Side-chain swaps in an antibody against a Bacillus LuxR-type protein

An arginine flanked by two glutamates stands out on the first helix of the target, an HTH luxR-type domain-containing protein from Bacillus. The site also takes in the target's basic N-terminus and a patch of aromatic side chains.

Target sequence: MKRMLTERELEVAIYVAKGLTDAEISRKIYVSPRRISTIINHIKEKWHIHSRVELGILVYHYGFIDAPLFSNKESHLFEKVAQ

Starting antibody Fv: VH: EVQLVESGGGLVQPGGSLRLSCAASGFTSNYYSDNWVRQAPGKGLEWVGEIIIDGLRITTHYAESVKGRFTISRDDSKNSLYLQMNSLKTEDTAVYYCARFGITYSSATILVIRFSPWGQGTTVTVSS VL: DIVMTQTPLSLSVTPGQPASISCKSSQSLRNNDDSSLLNWVLQKPGQSPQRLIYENDFRDSGVPDRFSGSGSGTDFTLKISRVEAEDVGVYYCMQSLKGRTFGQGTKLEIK

This is the structural model for those sequences.
Amino acid sequence: MKRMLTERELEVAIYVAKGLTDAEISRKIYVSPRRISTIINHIKEKWHIHSRVELGILVYHYGFIDAPLFSNKESHLFEKVAQ
Amino acid sequence: EVQLVESGGGLVQPGGSLRLSCAASGFTSNYYSDNWVRQAPGKGLEWVGEIIIDGLRITTHYAESVKGRFTISRDDSKNSLYLQMNSLKTEDTAVYYCARFGITYSSATILVIRFSPWGQGTTVTVSS
Amino acid sequence: DIVMTQTPLSLSVTPGQPASISCKSSQSLRNNDDSSLLNWVLQKPGQSPQRLIYENDFRDSGVPDRFSGSGSGTDFTLKISRVEAEDVGVYYCMQSLKGRTFGQGTKLEIK
């Protein structure tokens, strides 16, 4: 069984780890909230996890997000995208 | 800022061997798939193989045309991947690209950036 | 092995006019989540390839919205709503369900 997420699945995983709800993710990627729930279940299956908490831990472990507890920048009303 | 750079191409006789390198920089993830793709002169793109990094787990897959002759490997200390080509044939003459497929880039300070970088290619010529 | 077949293999378009490229796969490219693992790649003259679209209809960052993908299962289409001079090059579809396989390419030229 290949464990690699698709790019859409990885994008959803990153948004879950950033604390977005299914409805908020739905609006960001133009996919129904029901479809988002299905995608999250596929992520859980591929990563052999059972919870969104575990999902967030793995996204952090894989290096896609920083820990929010060590930065006050992410508490602002807006976020800056840069790379 | 994200960059893949191939090197190691050259002229080699049929039956010979050559090792290509792909140096990666500007990447912060340990969850990705790196690929070799080649293009023979005047021809289209042909996938050669991939190396998948999933934390500490590494797997490889190859196209049938190169299976058993080509090997993809990685050097963690140099953030580089390699393509070892053995038993080379004239049909292996091509520009070889490395590319990162199927991986979305992101950082904690930005929204998800969807990007699939390719290197500039390195030329392999297999000729008598 | 999954075979990818593109039509047409060559296309000549007047600037400002639409263009359409078809790609057919020998097997369904449908993933478990109803998405199809079909990608579109452009190689401009003298350049390395660049991805335009992944998972059938999602554009990479920075790709203009005049490019759109559609289709499902085995039949896919790339559309350019208004062709510009910078769009010249060879367009490939690529499946990513089982390894990767490219179509033959479609050369787009400006009249």
């Amino acid at each position: 069984m290949k464990r690699m997420l698709t790019e859409r699945e990885l994008e959803v995983a990153i948004y879950v780890a950033k604390g977005l709800t299914d409805a908020e993710i739905s609006r960001k990627i133009y996919v129904s909230p029901r479809r988002i729930s299905t995608i999250i279940n596929h992520i859980k299956e591929k990563w052999h996890i059972h919870s969104r908490v575990e999902l967030g831990i793995l996204v952090y472990h894989y290096g896609f997000i920083d820990a929010p507890l060590f930065s006050n920048k992410e508490s602002h009303l807006f976020e800056k995208v840069a790379q | 800022e994200v960059q893949l750079v191939e090197s190691g191409g050259g002229l080699v006789q049929p039956g010979g061997s050559l090792r290509l390198s792909c140096a990666a920089s500007g990447f912060t993830s340990n969850y990705y798939s790196d690929n070799w793709v080649r293009q023979a002169p005047g021809k289209g793109l042909e996938w050669v193989g991939e190396i998948i990094i999933d934390g500490l787990r590494i797997t490889t897959h190859y196209a049938e045309s190169v299976k058993g002759r080509f090997t993809i490997s990685r050097d963690d200390s140099k953030n580089s991947l390699y393509l070892q080509m053995n038993s080379l044939k004239t049909e292996d003459t091509a520009v070889y690209y490395c590319a990162r497929f199927g991986i979305t880039y992101s950082s904690a300070t930005i929204l998800v950036i969807r990007f699939s970088p390719w290197g500039q290619g390195t030329t392999v010529t297999v000729s008598s | 092995d999954i075979v990818m077949t593109q039509t047409p293999l060559s296309l000549s378009v007047t600037p400002g006019q639409p263009a359409s490229i078809s790609c057919k796969s020998s097997q369904s490219l449908r993933n478990n989540d109803d998405s199809s693992l079909l990608n579109w790649v452009l190689q401009k003259p003298g350049q390395s390839p660049q991805r335009l679209i992944y998972e059938n209809d999602f554009r990479d960052s920075g790709v203009p919205d005049r490019f759109s993908g559609s289709g499902s299962g085995t039949d896919f289409t790339l559309k350019i709503s208004r062709v510009e001079a910078e769009d010249v090059g060879v367009y490939y579809c690529m499946q990513s369900l089982k390894g990767r396989t490219f179509g033959q390419g479609t050369k787009l030229e400006i009249k």

Numbering is sequential along each chain. All structures and all shifts in binding described here come from computation, and none has been checked by experiment. Each round alters the parent sequence, meaning the best design so far.

1. What does heavy T28H with light E55K do? The modelled interface deteriorates sharply. Heavy T28 only grazes the target, whereas light E55, in CDR-L2, hydrogen-bonds to target T6 and the backbone of E7 and R8, and forms a salt bridge with R8. Charge reversal is the likelier cause, though the variant has no reliable placement.

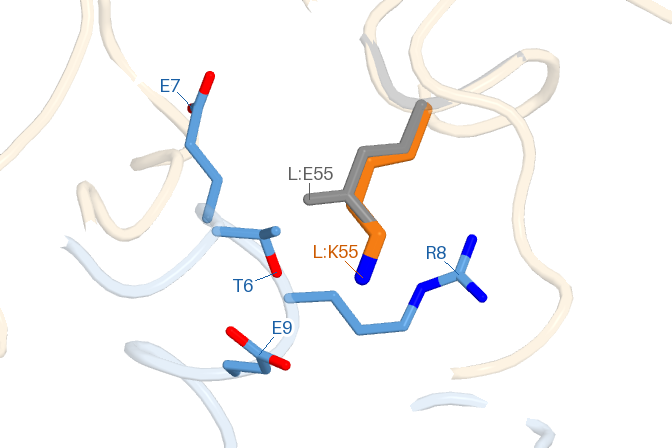
Light E55K overlaid on the parent pose near target T6, E7 and R8, with the old side chain gray, the new one orange and target residues blue. These views use one predicted model apiece and draw its polar contacts as dashes; the text follows the consensus of the predictions, so the two can differ.

2. How does heavy N30F/T104K with light E55R fare? Predicted affinity decreases steeply, and no dependable pose emerges. In the parent sequence, heavy N30 of CDR-H1 makes a backbone hydrogen bond with target Y62, while heavy T104 is marginal. A positive charge facing target R8 is again suspect.

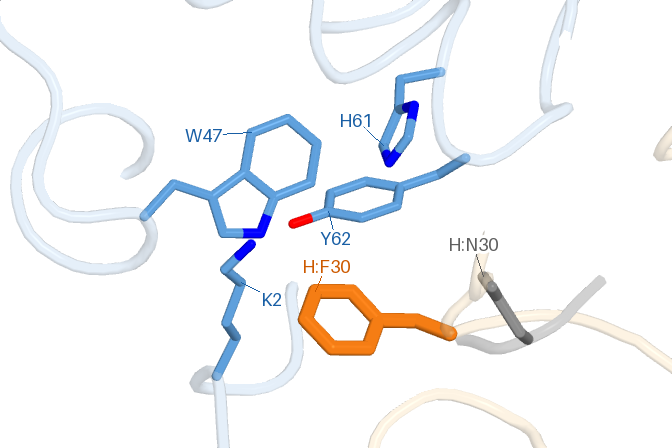
Heavy N30F with target W47, H61 and Y62.

3. What follows from heavy G102K/R114K in CDR-H3? The pair is predicted to be strongly deleterious. Heavy R114 forms a salt bridge with target E11, and heavy G102 skims target E7. Lysine keeps the arginine's charge but may not fit in the glycine's space; the new pose is too uncertain to tell.

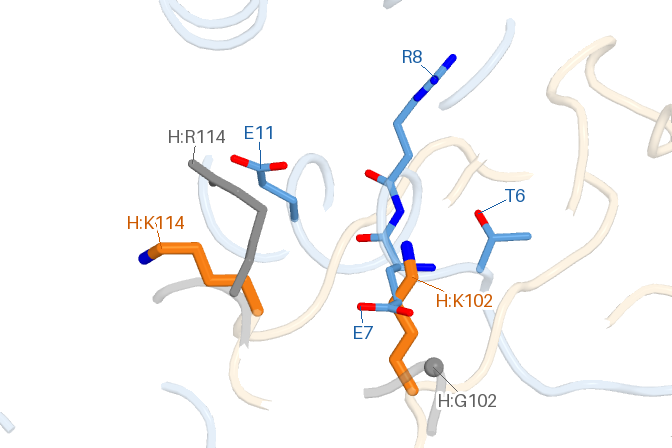
Heavy G102K/R114K overlaid on the parent pose, with target E7, R8 and E11.

4. Does heavy L56Y in CDR-H2 matter? It is predicted to be neutral. Neither side chain holds a steady contact, and nearby heavy D54 stops resting against target Y62 at no evident cost.

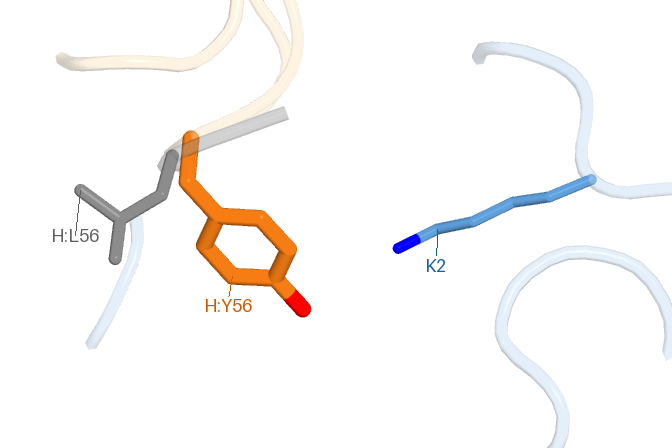
Heavy L56Y with target K2.

5. What about heavy R57E/T104R with light D33E? Predicted affinity stays level. Heavy R57 and light D33 sit near like charges, target R3 and E9 respectively, and the swaps remove those pairings. Yet the new side chains scarcely reach the target, and heavy Y31 loses its packing against target L5, perhaps offsetting any relief.

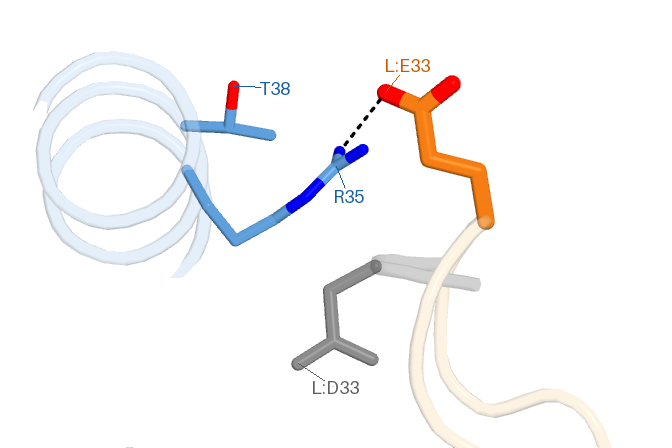
Light D33E with target R35 and T38, the old binder overlaid on the new pose.

6. Does heavy I113M with light F58Y change anything? The modelled interface is about as good as before. Heavy 113 has no lasting contact either way, and both rings at light 58 lie against target R8. A hydrogen bond from light Y54 to target E11 appears without clear benefit.

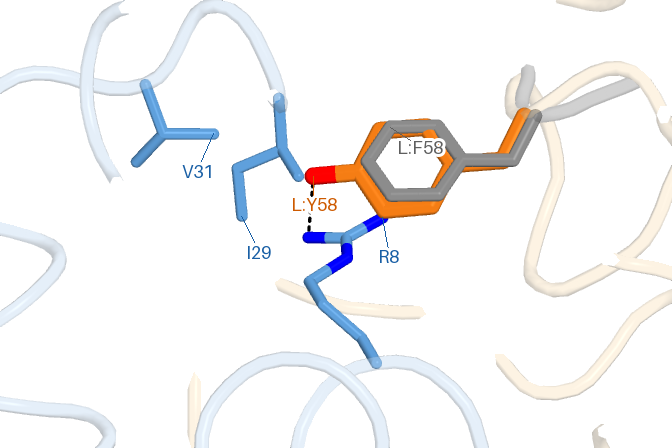
Light F58Y with target R8, I29 and V31.

7. What comes of heavy N30F/Y105F with light N32V? The predicted effect is negative. The parent sequence sets heavy N30 against target Y62 and light N32 against target H42, while heavy Y105 has no stable partner. Replacing polar asparagines with hydrophobic groups may hurt, but without a trustworthy pose the cause stays open.

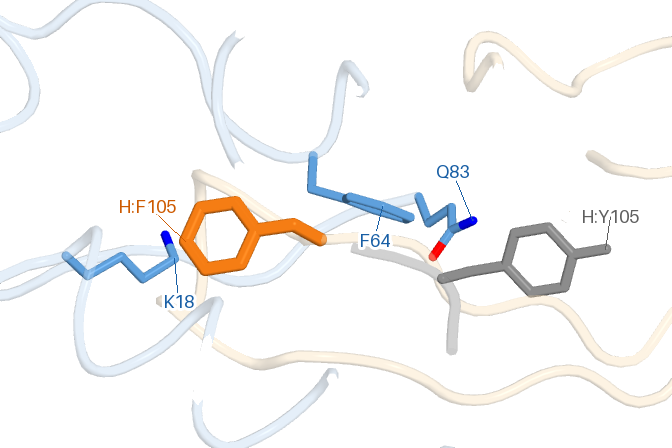
Heavy Y105F overlaid on the parent pose, with target K18, F64 and Q83.

8. How does heavy T109A in CDR-H3 perform? Predicted affinity hardly moves. The threonine brushes target V81, whereas the alanine hydrogen-bonds through its backbone to target K18, and heavy V112 does likewise to target Y15. Such bonds may merely replace bonds to water.

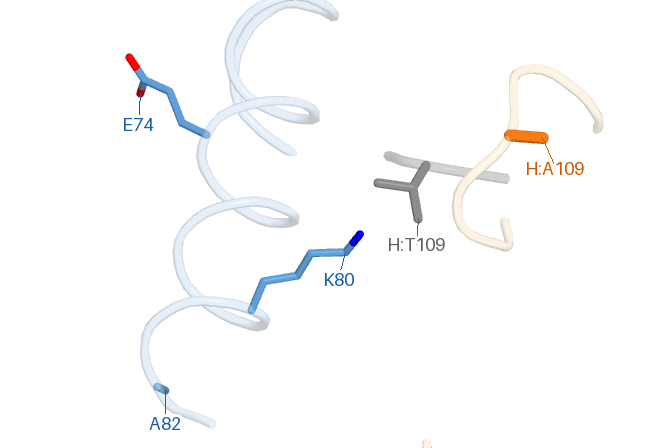
Heavy T109A with target E74, K80 and A82.

9. What happens with heavy S29W/G102L and light E55D? The predicted effect is strongly negative, with no settled pose. Heavy S29 hydrogen-bonds to the backbone of target Y62 and touches target F64. Bulk there or at heavy 102 could crowd the interface, and aspartate at light 55 may be too short to reach the target backbone.

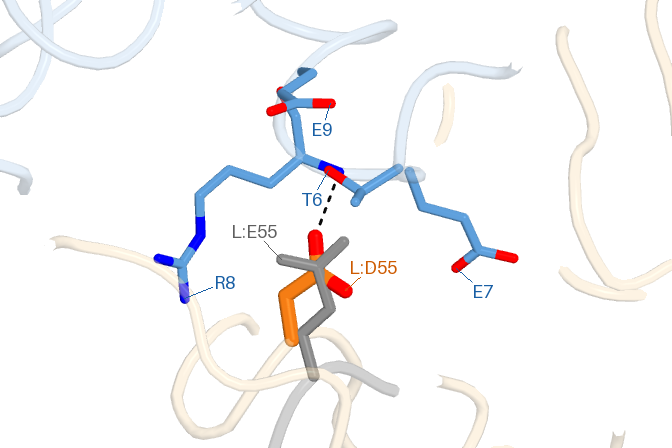
Light E55D with target T6, E7 and R8.

10. Does heavy R57Y in CDR-H2 make a difference? The swap is predicted to be neutral, so the starting design remains the parent sequence. Tyrosine removes a positive charge near target R3 but finds no steady partner. Gains elsewhere, including heavy Y105 against target I14, do not tip the balance.

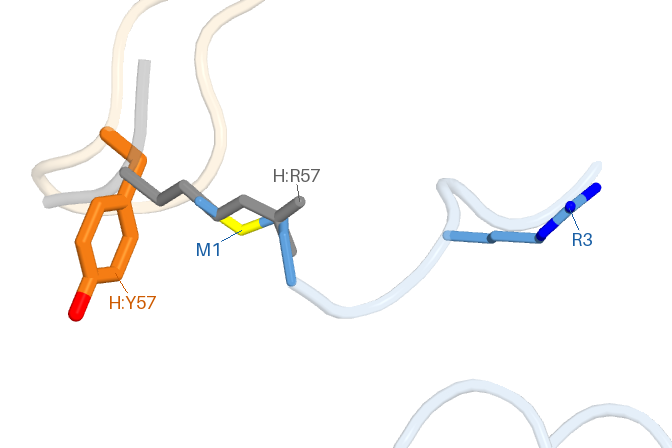
Heavy R57Y with target M1 and R3.

11. What does heavy I103L/I110G do in CDR-H3? The modelled interface improves, and this becomes the parent sequence. Heavy I103 only skims target E7, but leucine, branching farther from the backbone, nestles against target L10 and E11. Glycine at heavy 110 gives up packing on target V81 and A82, while heavy Y105 and V112 gain contacts with target I14 and Y15. The loop seems to fit the helix better, though neither swap is tested alone.

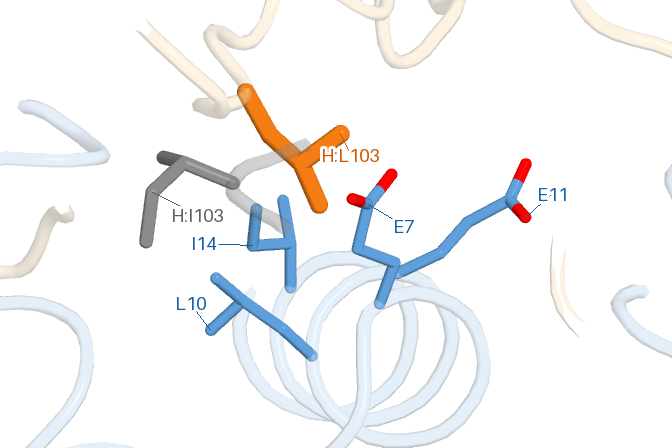
Heavy I103L with target E7, L10, E11 and I14, the old binder overlaid on the new pose.

12. How does heavy Y31M/G110I with light L37T compare? Predicted affinity decreases greatly, and the variant cannot be placed reliably. Heavy Y31, in CDR-H1, lies among target M4, L10, W47, Y62 and F64, where flexible methionine may be a poor substitute for a ring. Restoring heavy I110, or shortening light L37 beside target T6, could also contribute.

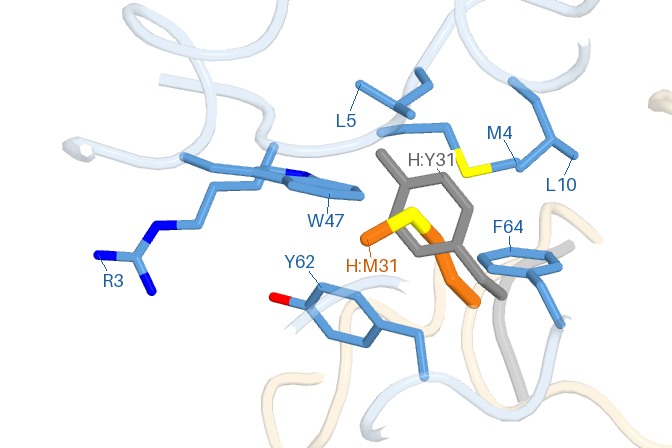
Heavy Y31M with target M4, L10, W47, Y62 and F64.

13. What results from heavy I52E/R114Y with light D33Y? The predicted effect is negligible. Heavy E52 adds a salt bridge to target K2, heavy Y114 hydrogen-bonds to target E11 in place of a salt bridge, and light Y33 packs against target R8, E9 and I39. Light E55 loses its bond to the backbone of target E7, so gains and losses may cancel.

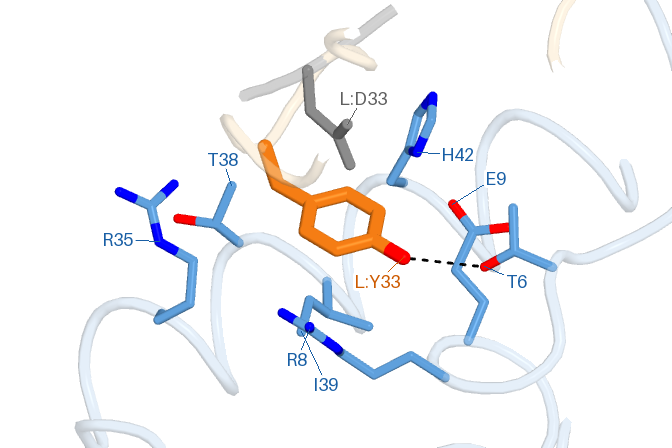
Light D33Y with target T6, R8, E9, R35 and I39.

14. What does heavy L56Y do in the current parent sequence? Predicted affinity is essentially unchanged, and the swap is not kept. As in round 4, neither leucine nor tyrosine engages the target steadily.

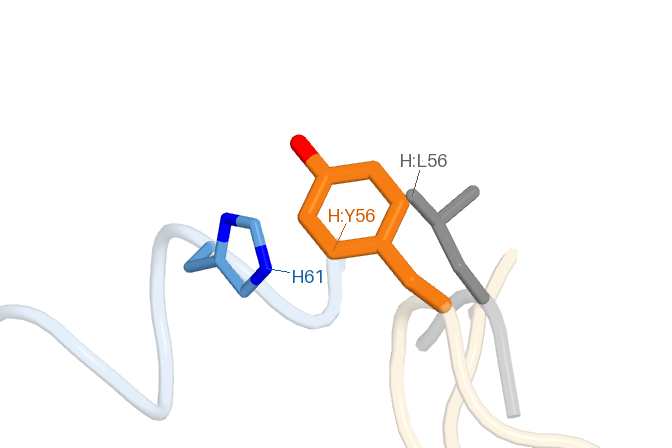
Heavy L56Y with target H61.

15. And heavy Y31F/G55R/L56Y together? The combination is predicted to be beneficial and is carried forward. Heavy F31 keeps packing against target M4, L10 and F64 but lacks the tyrosine's hydrogen bonds to target L5 and W47. In a shifted pose, heavy R55 and Y56 both bond to the backbone of target H61 and lean on target Y62. These contacts cannot single out the responsible swap.

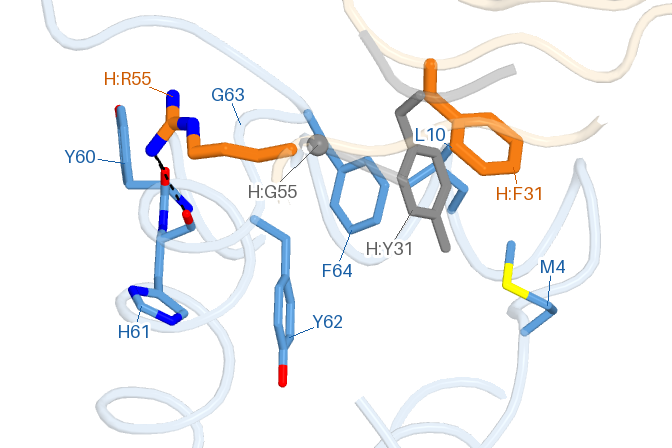
Heavy Y31F/G55R with target M4, L10, H61, Y62 and F64, the old binder overlaid on the new pose.

16. What does the reversion heavy R55G bring? Predicted affinity increases, giving a new parent sequence. The arginine's bonds to the backbone of target Y60 and H61 vanish and the pose shifts again. Heavy F31 now also meets target R3 and E7, and the backbone of heavy Y32 bonds to target R3. Glycine may let the loops settle in a way that outweighs the lost bonds.

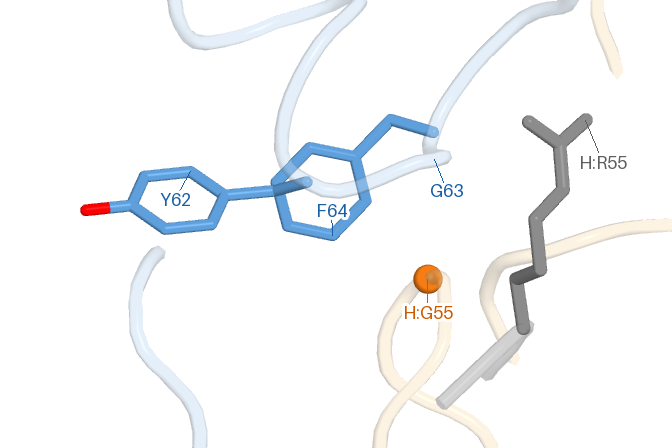
Heavy R55G with target Y62, G63 and F64, the old binder overlaid on the new pose.

17. Where does heavy G55M with light E55T/L97Y lead? The modelled interface deteriorates badly. Heavy M55 reaches target W47 and Y62, but the pose moves and heavy F31 and Y32 lose target R3. Light T55 lacks the glutamate's hydrogen bonds to target T6, E7 and R8, and light 97 loses its backbone bond to target K2. Any of these losses could matter.

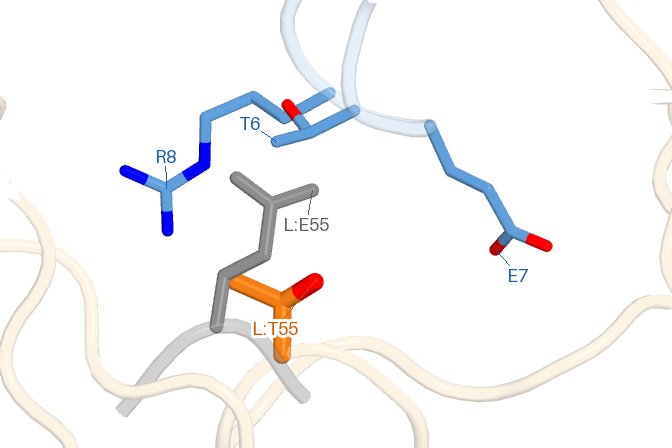
Light E55T with target T6, E7 and R8.

The best design comes from round 16 and carries heavy Y31F/L56Y/I103L/I110G with an unchanged light chain. Its modelled interface is confidently placed and far better than the starting one.

Final sequence: VH: EVQLVESGGGLVQPGGSLRLSCAASGFTSNFYSDNWVRQAPGKGLEWVGEIIIDGYRITTHYAESVKGRFTISRDDSKNSLYLQMNSLKTEDTAVYYCARFGLTYSSATGLVIRFSPWGQGTTVTVSS VL: DIVMTQTPLSLSVTPGQPASISCKSSQSLRNNDDSSLLNWVLQKPGQSPQRLIYENDFRDSGVPDRFSGSGSGTDFTLKISRVEAEDVGVYYCMQSLKGRTFGQGTKLEIK

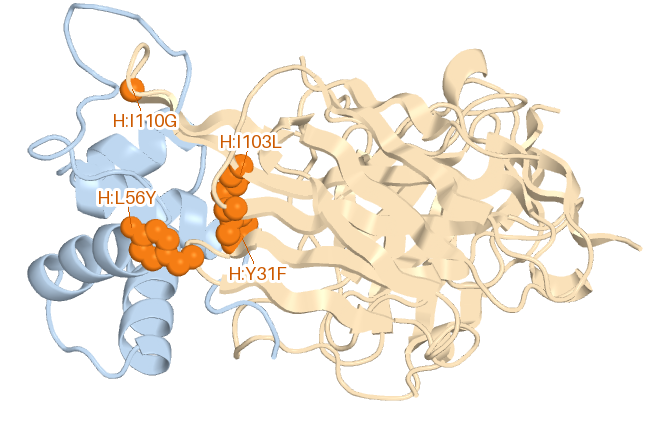
The final complex, with the target pale blue, the binder pale orange and side chains that differ from the start as orange spheres.

The predictions favor a polar grip on the start of the target's first helix. Light E55 hydrogen-bonds to target T6, E7 and R8, light R51 pairs with target E7, and heavy R114 pairs with target E7 and E11, although tyrosine there is tolerated alongside other swaps. They also favor hydrophobic packing nearby: phenylalanine at heavy 31 against target L10 and F64, leucine at heavy 103 against target L10 and E11, accompanied by glycine at heavy 110, and tyrosine at heavy 56 against target Y62. These preferences emerge from combinations, whereas glycine over arginine at heavy 55 is tested directly.

The predictions argue against replacing light E55, enlarging heavy S29 or G102, putting phenylalanine at heavy 30, or removing the ring at heavy 31, though each of these changes comes bundled with others.